The target is hemolysin XhlA, from Staphylococcaceae (the sequence may be one domain of it): MSDYITKETFEQMEKRIDDKFGHLSDKIDDLPKIMENNMKYQISEMKNIQFKWFIGTMIAIAGVAGKVFGLY

The starting binder, an 86-residue minibinder and the first template: SKKLKKLADEIFEHNKEVFEKLDDLLEEFEEFKKENPGDIEAIKKVHKKLSKEIDKIAEENEEFQQEILKKIDELEEEVEEELENN

Co-folded model of the target and the binder:
């Protein structure tokens, strides 16, 4: 008697399978947005690094220009 | 003074180029998503390709930065020599 698969147990297993497919489908639908956000993050980080580098080099150039004009 | 202005212009133009290239890559990805809705495998391929192109831009930019540091050092030495021979 305990070895028989009941109708209720079979229905619970079917529901669990359906739930897992639903979760997988939701995750697949989110992938393009996640990849877009990842790419935006990569680009933003590189722009920040480049901007800091740009500022640093402009300060260095200003320092050389100050020497040429005899400010110090 | 003309050497300093030329160097500043070179840095400014390079920075503009890098930003434009990065913006173009994001636009390329967004356009591909619109043209291929639901094609997850194709979108993954393009994302991987464009991420590699971002890495290449970063590598080329690092090489440019080293060249600029060298040019600044050379100009600083040139100015120091002129001041010493004054």
């Amino acid at each position: 008697m305990s070895d028989y698969i009941t109708k209720e147990t079979f229905e619970q297993m079917e529901k669990r399978i359906d739930d897992k497919f639903g979760h997988l489908s939701d995750k697949i639908d989110d992938l393009p947005k996640i990849m877009e956000n990842n790419m935006k993050y990569q680009i933003s980080e590189m722009k920040n690094i480049q901007f800091k580098w740009f500022i640093g080099t402009m300060i260095a150039i200003a320092g050389v220009a100050g020497k040429v004009f005899g400010l110090y | 003074s003309k050497k300093l202005k030329k160097l500043a212009d070179e840095i400014f133009e390079h920075n503009k180029e890098v930003f434009e290239k990065l913006d173009d890559l994001l636009e390329e990805f967004e356009e591909f998503k619109k043209e291929n809705p639901g094609d997850i495998e194709a979108i993954k391929k393009v994302h991987k390709k464009l991420s590699k192109e971002i890495d290449k831009i970063a590598e080329e930019n690092e090489e440019f930065q080293q060249e600029i540091l060298k040019k600044i050092d050379e100009l600083e030495e040139e100015v120091e020599e002129e001041l010493e021979n004054n």

Where does the binder sit? It lies along the target's helices, from I28 to V68. Most of this surface is greasy: P32, M35, M39, I43 and M46 toward one end, W53 and F54 in the middle, and M58, I61, V64 and V68 toward the other. Polar and charged residues are scattered among them, notably E36, K47, Q50 and K67. The binder's helix 1 runs from L4, beside the target's V64 and A65, to K33, beside P32 and E36. Helix 2 runs back from I40 near P32 to E80 near K67.

How are the changes judged? Both the structures and the verdicts on binding come from computation, not from measurement. Each step applies its mutations to the template, the best design so far.

## Step 1: D23Y/S51D/Q65L/E80K

What happens when D23Y on helix 1 is combined with S51D, Q65L and E80K on helix 2?

A large predicted loss follows, and the template stays. D23 and E80 start in salt bridges with the target's K47 and K67, S51 hydrogen-bonds to Q42, and Q65 hydrogen-bonds to Q50 and packs on W53. The model finds no reliable placement for the mutant, so its new contacts can't be read. Losing the negative charge opposite K47 may contribute, but four mutations arrive together and none can be singled out.

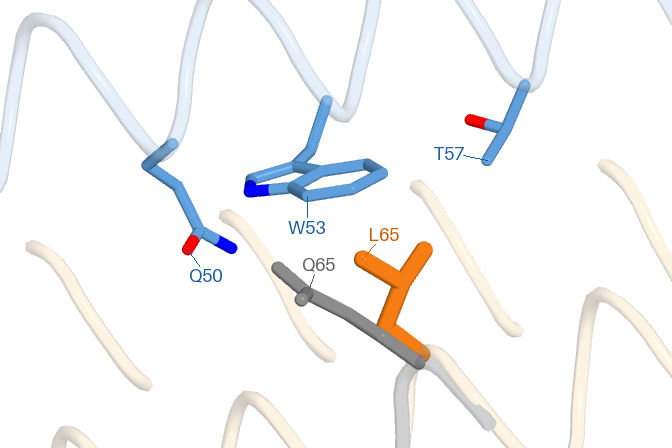
Q65L in close-up, with the old side chain in gray, the new one in orange and the target's Q50, W53 and T57 in blue. Each close-up shows one of several predicted models, with close polar atoms joined by dashes; the text goes by what most predictions agree on, which may be fewer bonds.

## Step 2: K33G/Q65L

Does the template change its standing with K33G at the end of helix 1 and Q65L on helix 2?

No predicted change: the two designs come out about level, and the template stays. G33 loses K33's packing on the target's P32 and its salt bridge with E36. L65 gives up the hydrogen bond to Q50 but still packs on W53. That retained greasy contact may help offset what is lost.

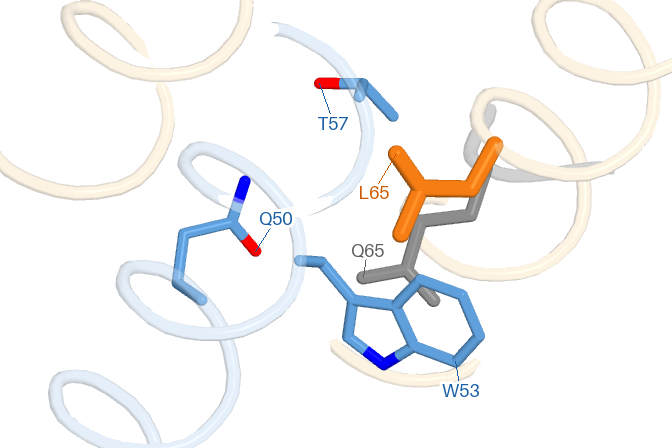
Q65L in close-up, with the target's Q50, W53 and T57.

## Step 3: L4D/D23Q/L25M/L83D

How does the binder fare with L4D, D23Q and L25M on helix 1 and L83D near the end of helix 2?

The prediction is a large loss, so the template is kept. L4 packs on the target's V64 and A65, D23 pairs with K47, and L25 and L83 only graze M39 and K67. Again the mutant has no placement worth trusting. A charged D4 probably suits the greasy V64 and A65 poorly, though this bundle can't prove it.

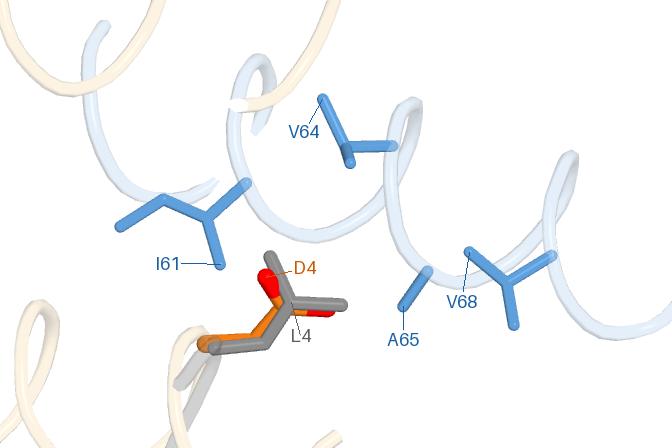
L4D in close-up, with the target's I61, V64, A65 and V68.

## Step 4: F12L/H14L/V79I/L83E

What do F12L and H14L on helix 1 do alongside V79I and L83E on helix 2?

They leave the predicted binding about where it was, and the template is unchanged. L12 still packs on the target's F54 and I79 still packs on V68. H14 and L83 start with only marginal contacts, to Q50 and K67; L14 has none that lasts, and E83 stays marginal. Trading greasy for greasy at 12 and 79 may explain the small effect.

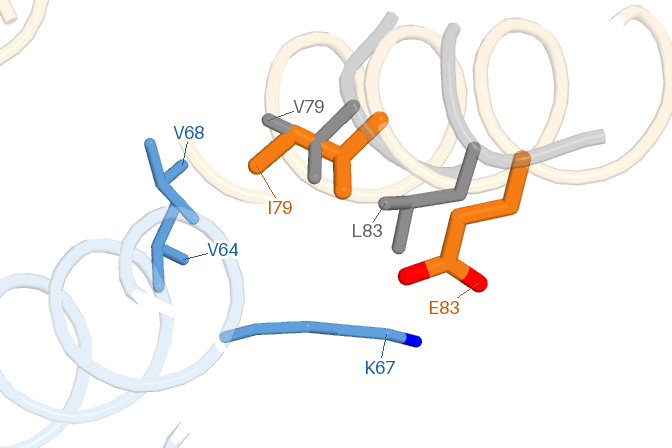
V79I and L83E in close-up, with the target's V64, K67 and V68.

## Step 5: Q65H/E76D

Can two mutations on helix 2, Q65H and E76D, shift the result?

Yes, with a plain predicted gain; both are carried forward in a new template. H65 drops Q65's hydrogen bond to the target's Q50 but keeps packing on W53. D76 keeps E76's salt bridge with K67 and also packs on V64. Elsewhere, V18 now packs on Q50 and I68 on T57, while F29 and I54 lose M39. An aromatic ring beside W53 may help, but the two mutations are not separated.

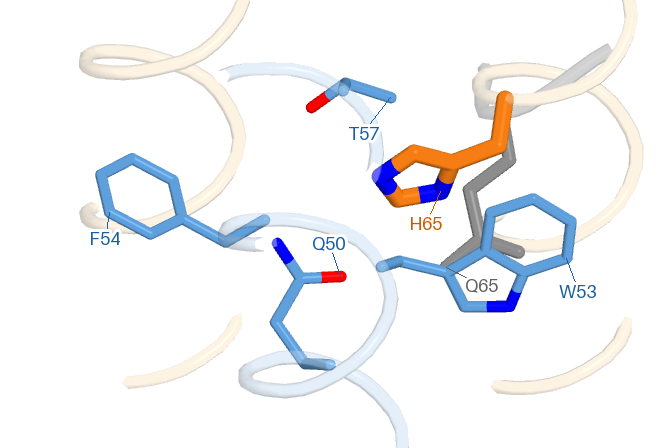
Q65H in close-up, with the target's Q50, W53, F54 and T57.

## Step 6: L4Y/F12L/K44Y/H65Y

What if the template takes L4Y and F12L on helix 1, with K44Y and H65Y on helix 2?

The outcome is a predicted tie, and the template stays. Y4 packs on the target's A65 and V68 instead of V64 and A65. L12 keeps F54 but loses M58, Y44 stays on M35, and Y65 covers T57 as well as W53. Each new side chain still offers the target a largely nonpolar surface, which may be why so little changes.

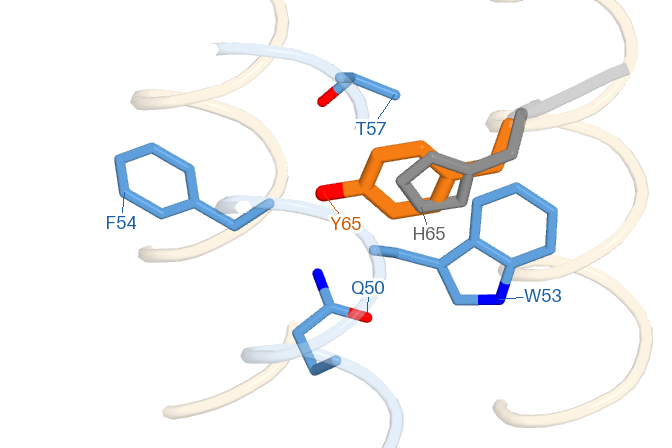
H65Y in close-up, with the target's Q50, W53, F54 and T57.

## Step 7: N15S/E80D

How much do two shorter side chains matter, N15S on helix 1 and E80D on helix 2?

Predicted binding holds about level, and the template remains. S15 keeps the hydrogen bond to the target's Q50 but no longer packs on F54. D80 keeps the salt bridge with K67. Both replacements preserve the polar character of the originals, a likely reason for the tie.

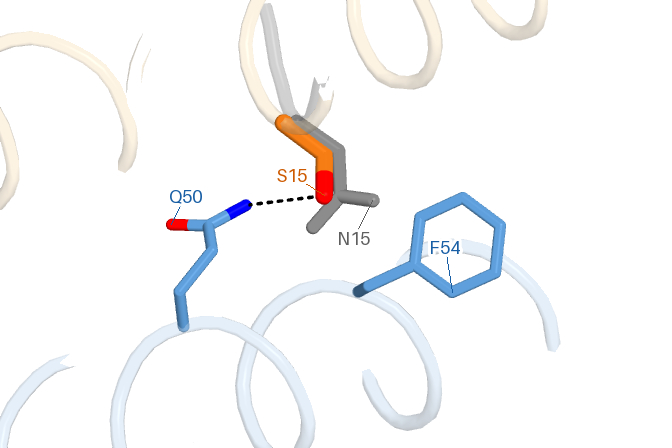
N15S in close-up, with the target's Q50 and F54.

## Step 8: K44V/L69Y

Where do K44V and L69Y, both on helix 2, leave the design?

They bring neither a predicted gain nor a predicted loss, so the template stands. V44 packs on the target's M35, as K44 does. Y69 keeps L69's packing on W53, adds T57, and hydrogen-bonds to the backbone of G56 and T57. The contacts don't explain why these additions fail to register.

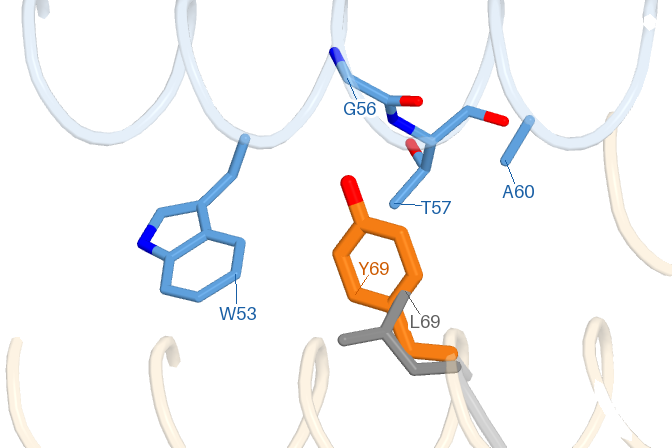
L69Y in close-up, with the target's W53, G56, T57 and A60.

## Step 9: L4D/H65Q

What becomes of the template with L4D at the start of helix 1 and H65Q on helix 2?

It suffers a plain predicted loss, and neither mutation is kept. D4 leaves the target's V64 and A65 and touches I61 instead. Q65 still packs on W53 and recovers a hydrogen bond to Q50. A negative charge among greasy residues is a plausible cause, but H65Q also changes, so the blame stays shared.

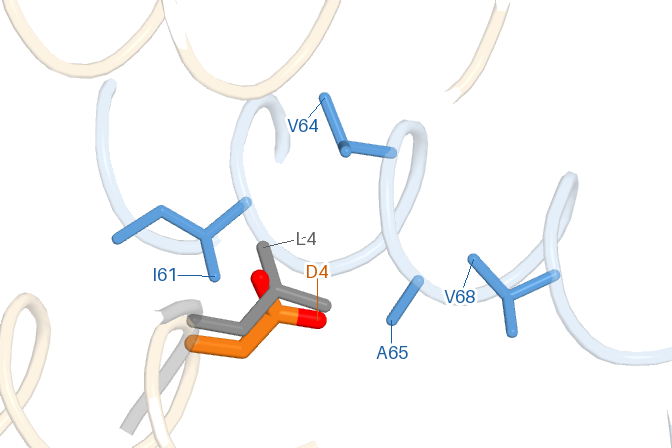
L4D in close-up, with the target's I61, V64, A65 and V68.

## Step 10: A8G/E62D

Do the small changes A8G on helix 1 and E62D on helix 2 register?

Not in the prediction, which puts the pair about even with the template, and the template stays. A8 packs on the target's M58, while G8 makes only slight contact with M58 and I61. Residue 62 remains at the fringe of W53 either way. Since A8 is already small, removing its methyl group may cost little.

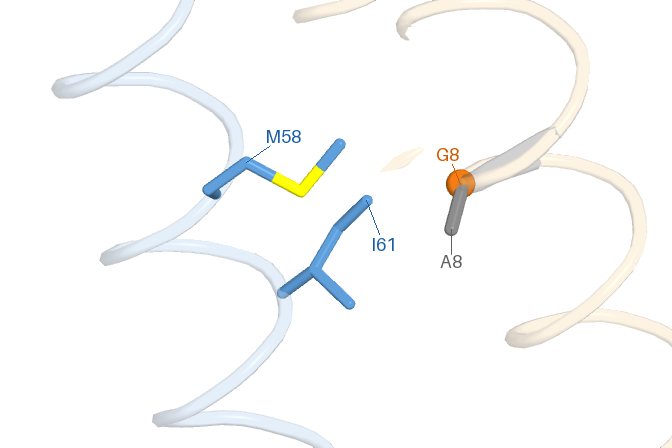
A8G in close-up, with the target's M58 and I61.

## Step 11: N15S/F19Y/E30L/E62Y

What do N15S, F19Y and E30L on helix 1 do together with E62Y on helix 2?

Here the model returns a plain predicted gain, and all four mutations enter the new template. S15 keeps its hydrogen bond to the target's Q50. Y19 keeps F19's packing on K47 and Q50 and adds a hydrogen bond to the backbone of K47. L30 packs on E36, where E30 had placed a like charge, and Y62 packs on W53, which E62 had hardly reached. Relief of the repulsion at E36 may contribute, but the bundle doesn't isolate it.

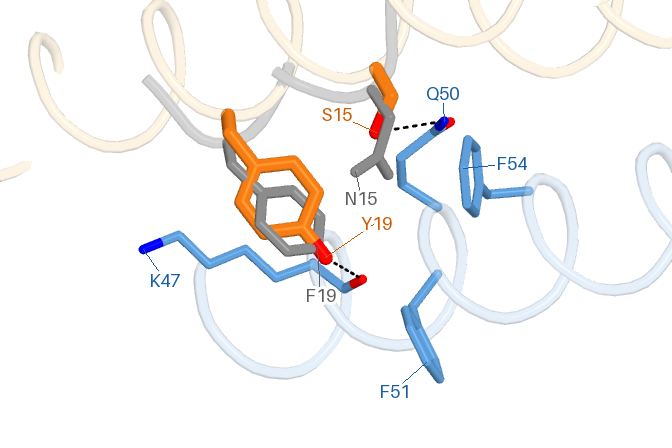
F19Y and N15S in close-up, with the target's K47, Q50, F51 and F54.

## Step 12: L4K/L22A/L26Q/L50M

How does the new template respond to L4K, L22A and L26Q on helix 1 and L50M on helix 2?

It takes a large predicted loss and is retained unmodified. The modelled binder moves to a different placement. K4 leaves the target's V64 and A65 to form a salt bridge with E45. A22 and Q26, whose leucines had packed on I43, now meet V64 and K67, and M50 moves from M39 to V68. Less greasy surface at 22 and 26 may weaken the original placement, though no single change can be held responsible.

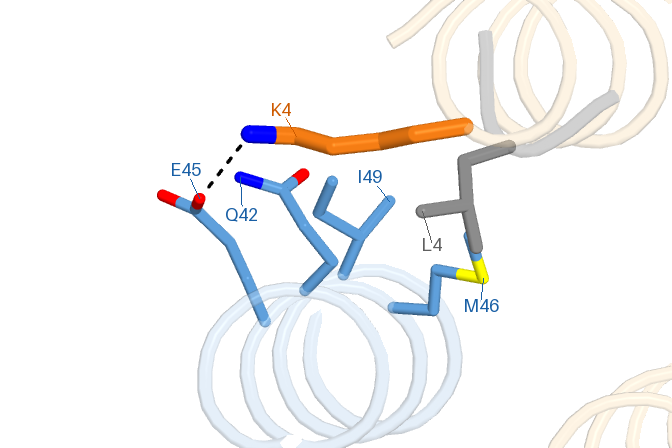
L4K in close-up, with the old binder laid onto the new pose and the target's Q42, E45, M46 and I49.

## Step 13: L4A/S15A/N61D/Q66L

What follows from L4A and S15A on helix 1 plus N61D and Q66L on helix 2?

Predicted binding is about the same, and the template stays. A4 barely reaches the target's I61. A15 and D61 lose their hydrogen bonds to Q50 but keep packing, on Q50 and M46 respectively. Q66 has only a faint contact with W53, and L66 has no lasting one. The preserved packing may compensate for the missing hydrogen bonds.

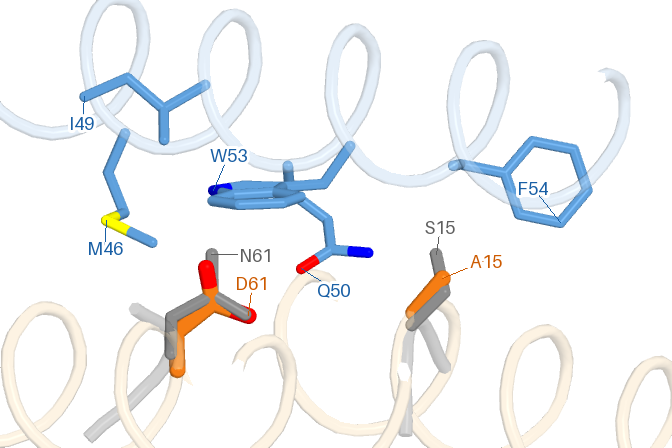
N61D and S15A in close-up, with the target's M46, I49, Q50, W53 and F54.

## Step 14: L4V/D23E/I40N/V79G

Can the template absorb L4V and D23E on helix 1 with I40N and V79G on helix 2?

The answer is a plain predicted loss, so none is adopted. The placement changes again, with V4 now on the target's M46. E23 loses the salt bridge with K47, N40 loses P32, and G79 loses V64, K67 and V68. Removing greasy side chains at 40 and 79 is a reasonable suspect, but the mutations are not tested apart.

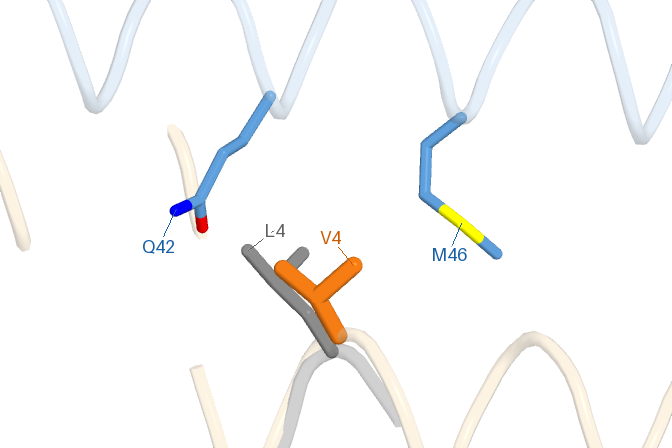
L4V in close-up, with the old binder laid onto the new pose and the target's Q42 and M46.

## Step 15: S15L/H47M

What do two greasier residues do, S15L on helix 1 and H47M on helix 2?

Together they produce a plain predicted loss, leaving the template in place. L15 gives up the hydrogen bond to the target's Q50 and packs on Q50 and F54. M47 packs on M35, N38 and M39 but loses H47's hydrogen bond to N38. Nearby, L22 loses I43 and K44 loses M35. Losing polar partners may outweigh the added packing, although the pair leaves the cause open.

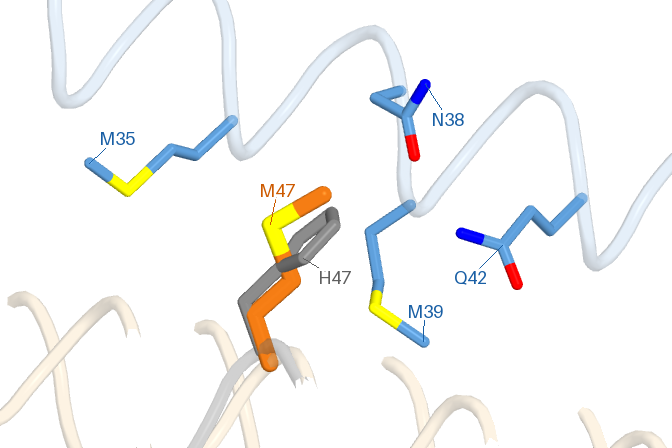
H47M in close-up, with the target's M35, N38, M39 and Q42.

## Step 16: S15A/L22M/L69M/E80A

Where does the binder end up with S15A and L22M on helix 1 and L69M and E80A on helix 2?

It ends with a plain predicted loss, and the template holds. The modelled contacts are rearranged: A15 meets the target's W53, M22 moves from I43, M46 and K47 to I61 and V64, and M69 moves from W53 to K47. A80 has no steady contact, so the salt bridge with K67 is gone. The contacts don't show which mutation sets off the shift.

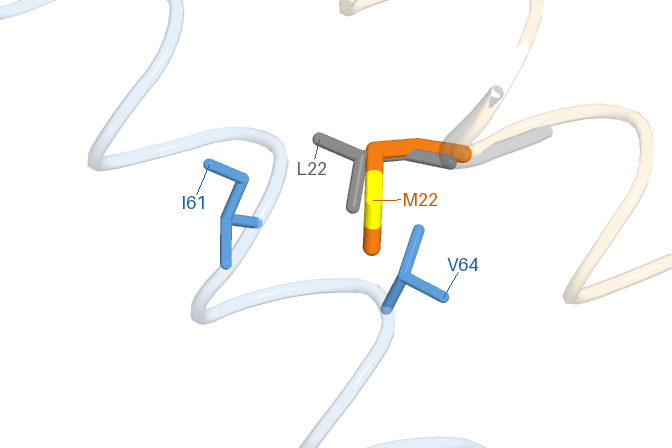
L22M in close-up, with the old binder laid onto the new pose and the target's I61 and V64.

## Step 17: I40V/L83K

Does anything move with I40V at the start of helix 2 and L83K near its end?

The computed ranking hardly does, and the template stays. V40 packs on the target's L31 and P32, where I40 packs on P32 alone. K83 swaps packing on K67 for a hydrogen bond to the backbone of Y72. Valine is nearly as greasy as isoleucine, which fits the lack of change.

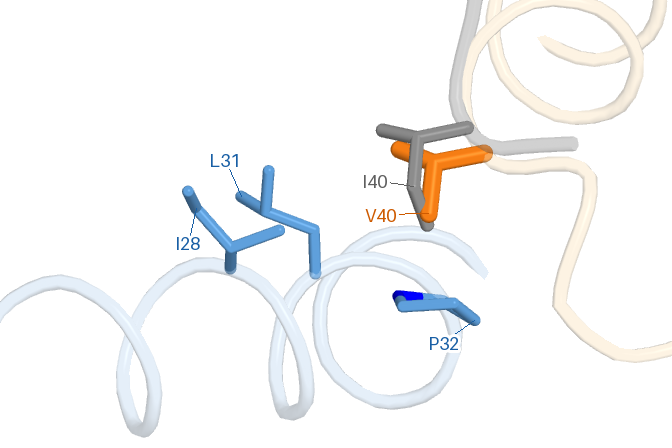
I40V in close-up, with the target's I28, L31 and P32.

## Step 18: D76N/E80R

What if the two acids facing K67 are replaced, through D76N and E80R on helix 2?

No predicted change results, and the template is kept. N76 still packs on the target's V64 and hydrogen-bonds to K67 in place of the salt bridge. R80 makes no steady contact. N76's remaining polar link may soften the loss of both acids.

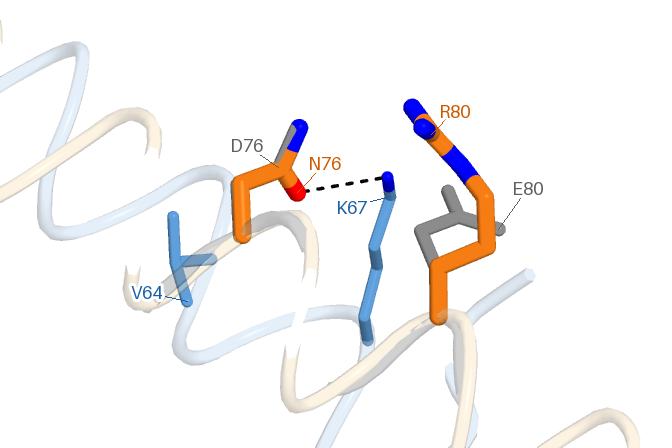
D76N and E80R in close-up, with the target's V64 and K67.

## The overall best

Which design comes out on top? It is the template from step 11, carrying N15S/F19Y/E30L/E62Y/Q65H/E76D, with a large predicted gain over the start: SKKLKKLADEIFEHSKEVYEKLDDLLEEFLEFKKENPGDIEAIKKVHKKLSKEIDKIAEENYEFHQEILKKIDELDEEVEEELENN

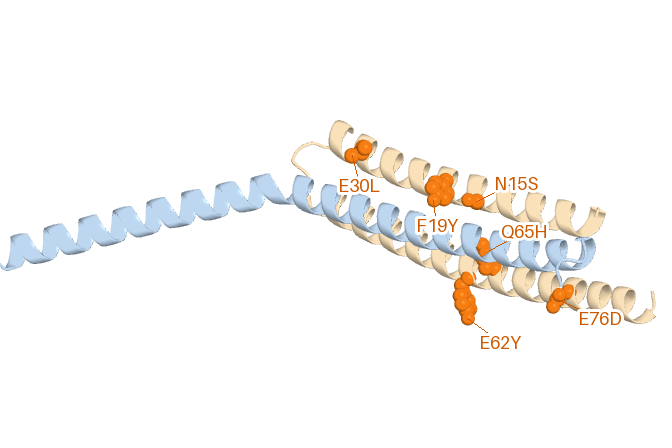
The whole final complex, with the target in pale blue, the binder in pale orange and the side chains that differ from the start as orange spheres.

## What this target wants from a binder

Which positions carry the interface? In the model, greasy residues on both binder helices do most of the work. L22, L26, I43, L50 and I54 cover the target's stretch from M35 to M46, and L7, I11, F12, L69 and I72 cover W53 to I61. The predictions favor keeping 22 and 26 as leucine, since their replacements appear only in losing bundles. Position 40 accepts valine in place of isoleucine, and 79 accepts isoleucine in place of valine; asparagine at 40 and glycine at 79 share one loss.

What suits the middle? Aromatic residues at 62 and 65 pack on W53, and both arrive in winning bundles. At 65, though, leucine and tyrosine also appear in ties, so no single side chain is required.

Where does charge belong? D23 opposite K47 looks worth keeping, as every replacement tried there comes with a loss. An acid near E36 is best avoided, judging by the bundle containing E30L. Acids near K67 are reasonable but seem dispensable, since D76N/E80R ties. Aspartate at position 4, beside V64 and A65, appears only in losses, while alanine and tyrosine there appear in ties.

What remains uncertain? Nearly everything about single mutations, because every step combines at least two. These are leanings of a model, and whether any of these designs really binds is unknown.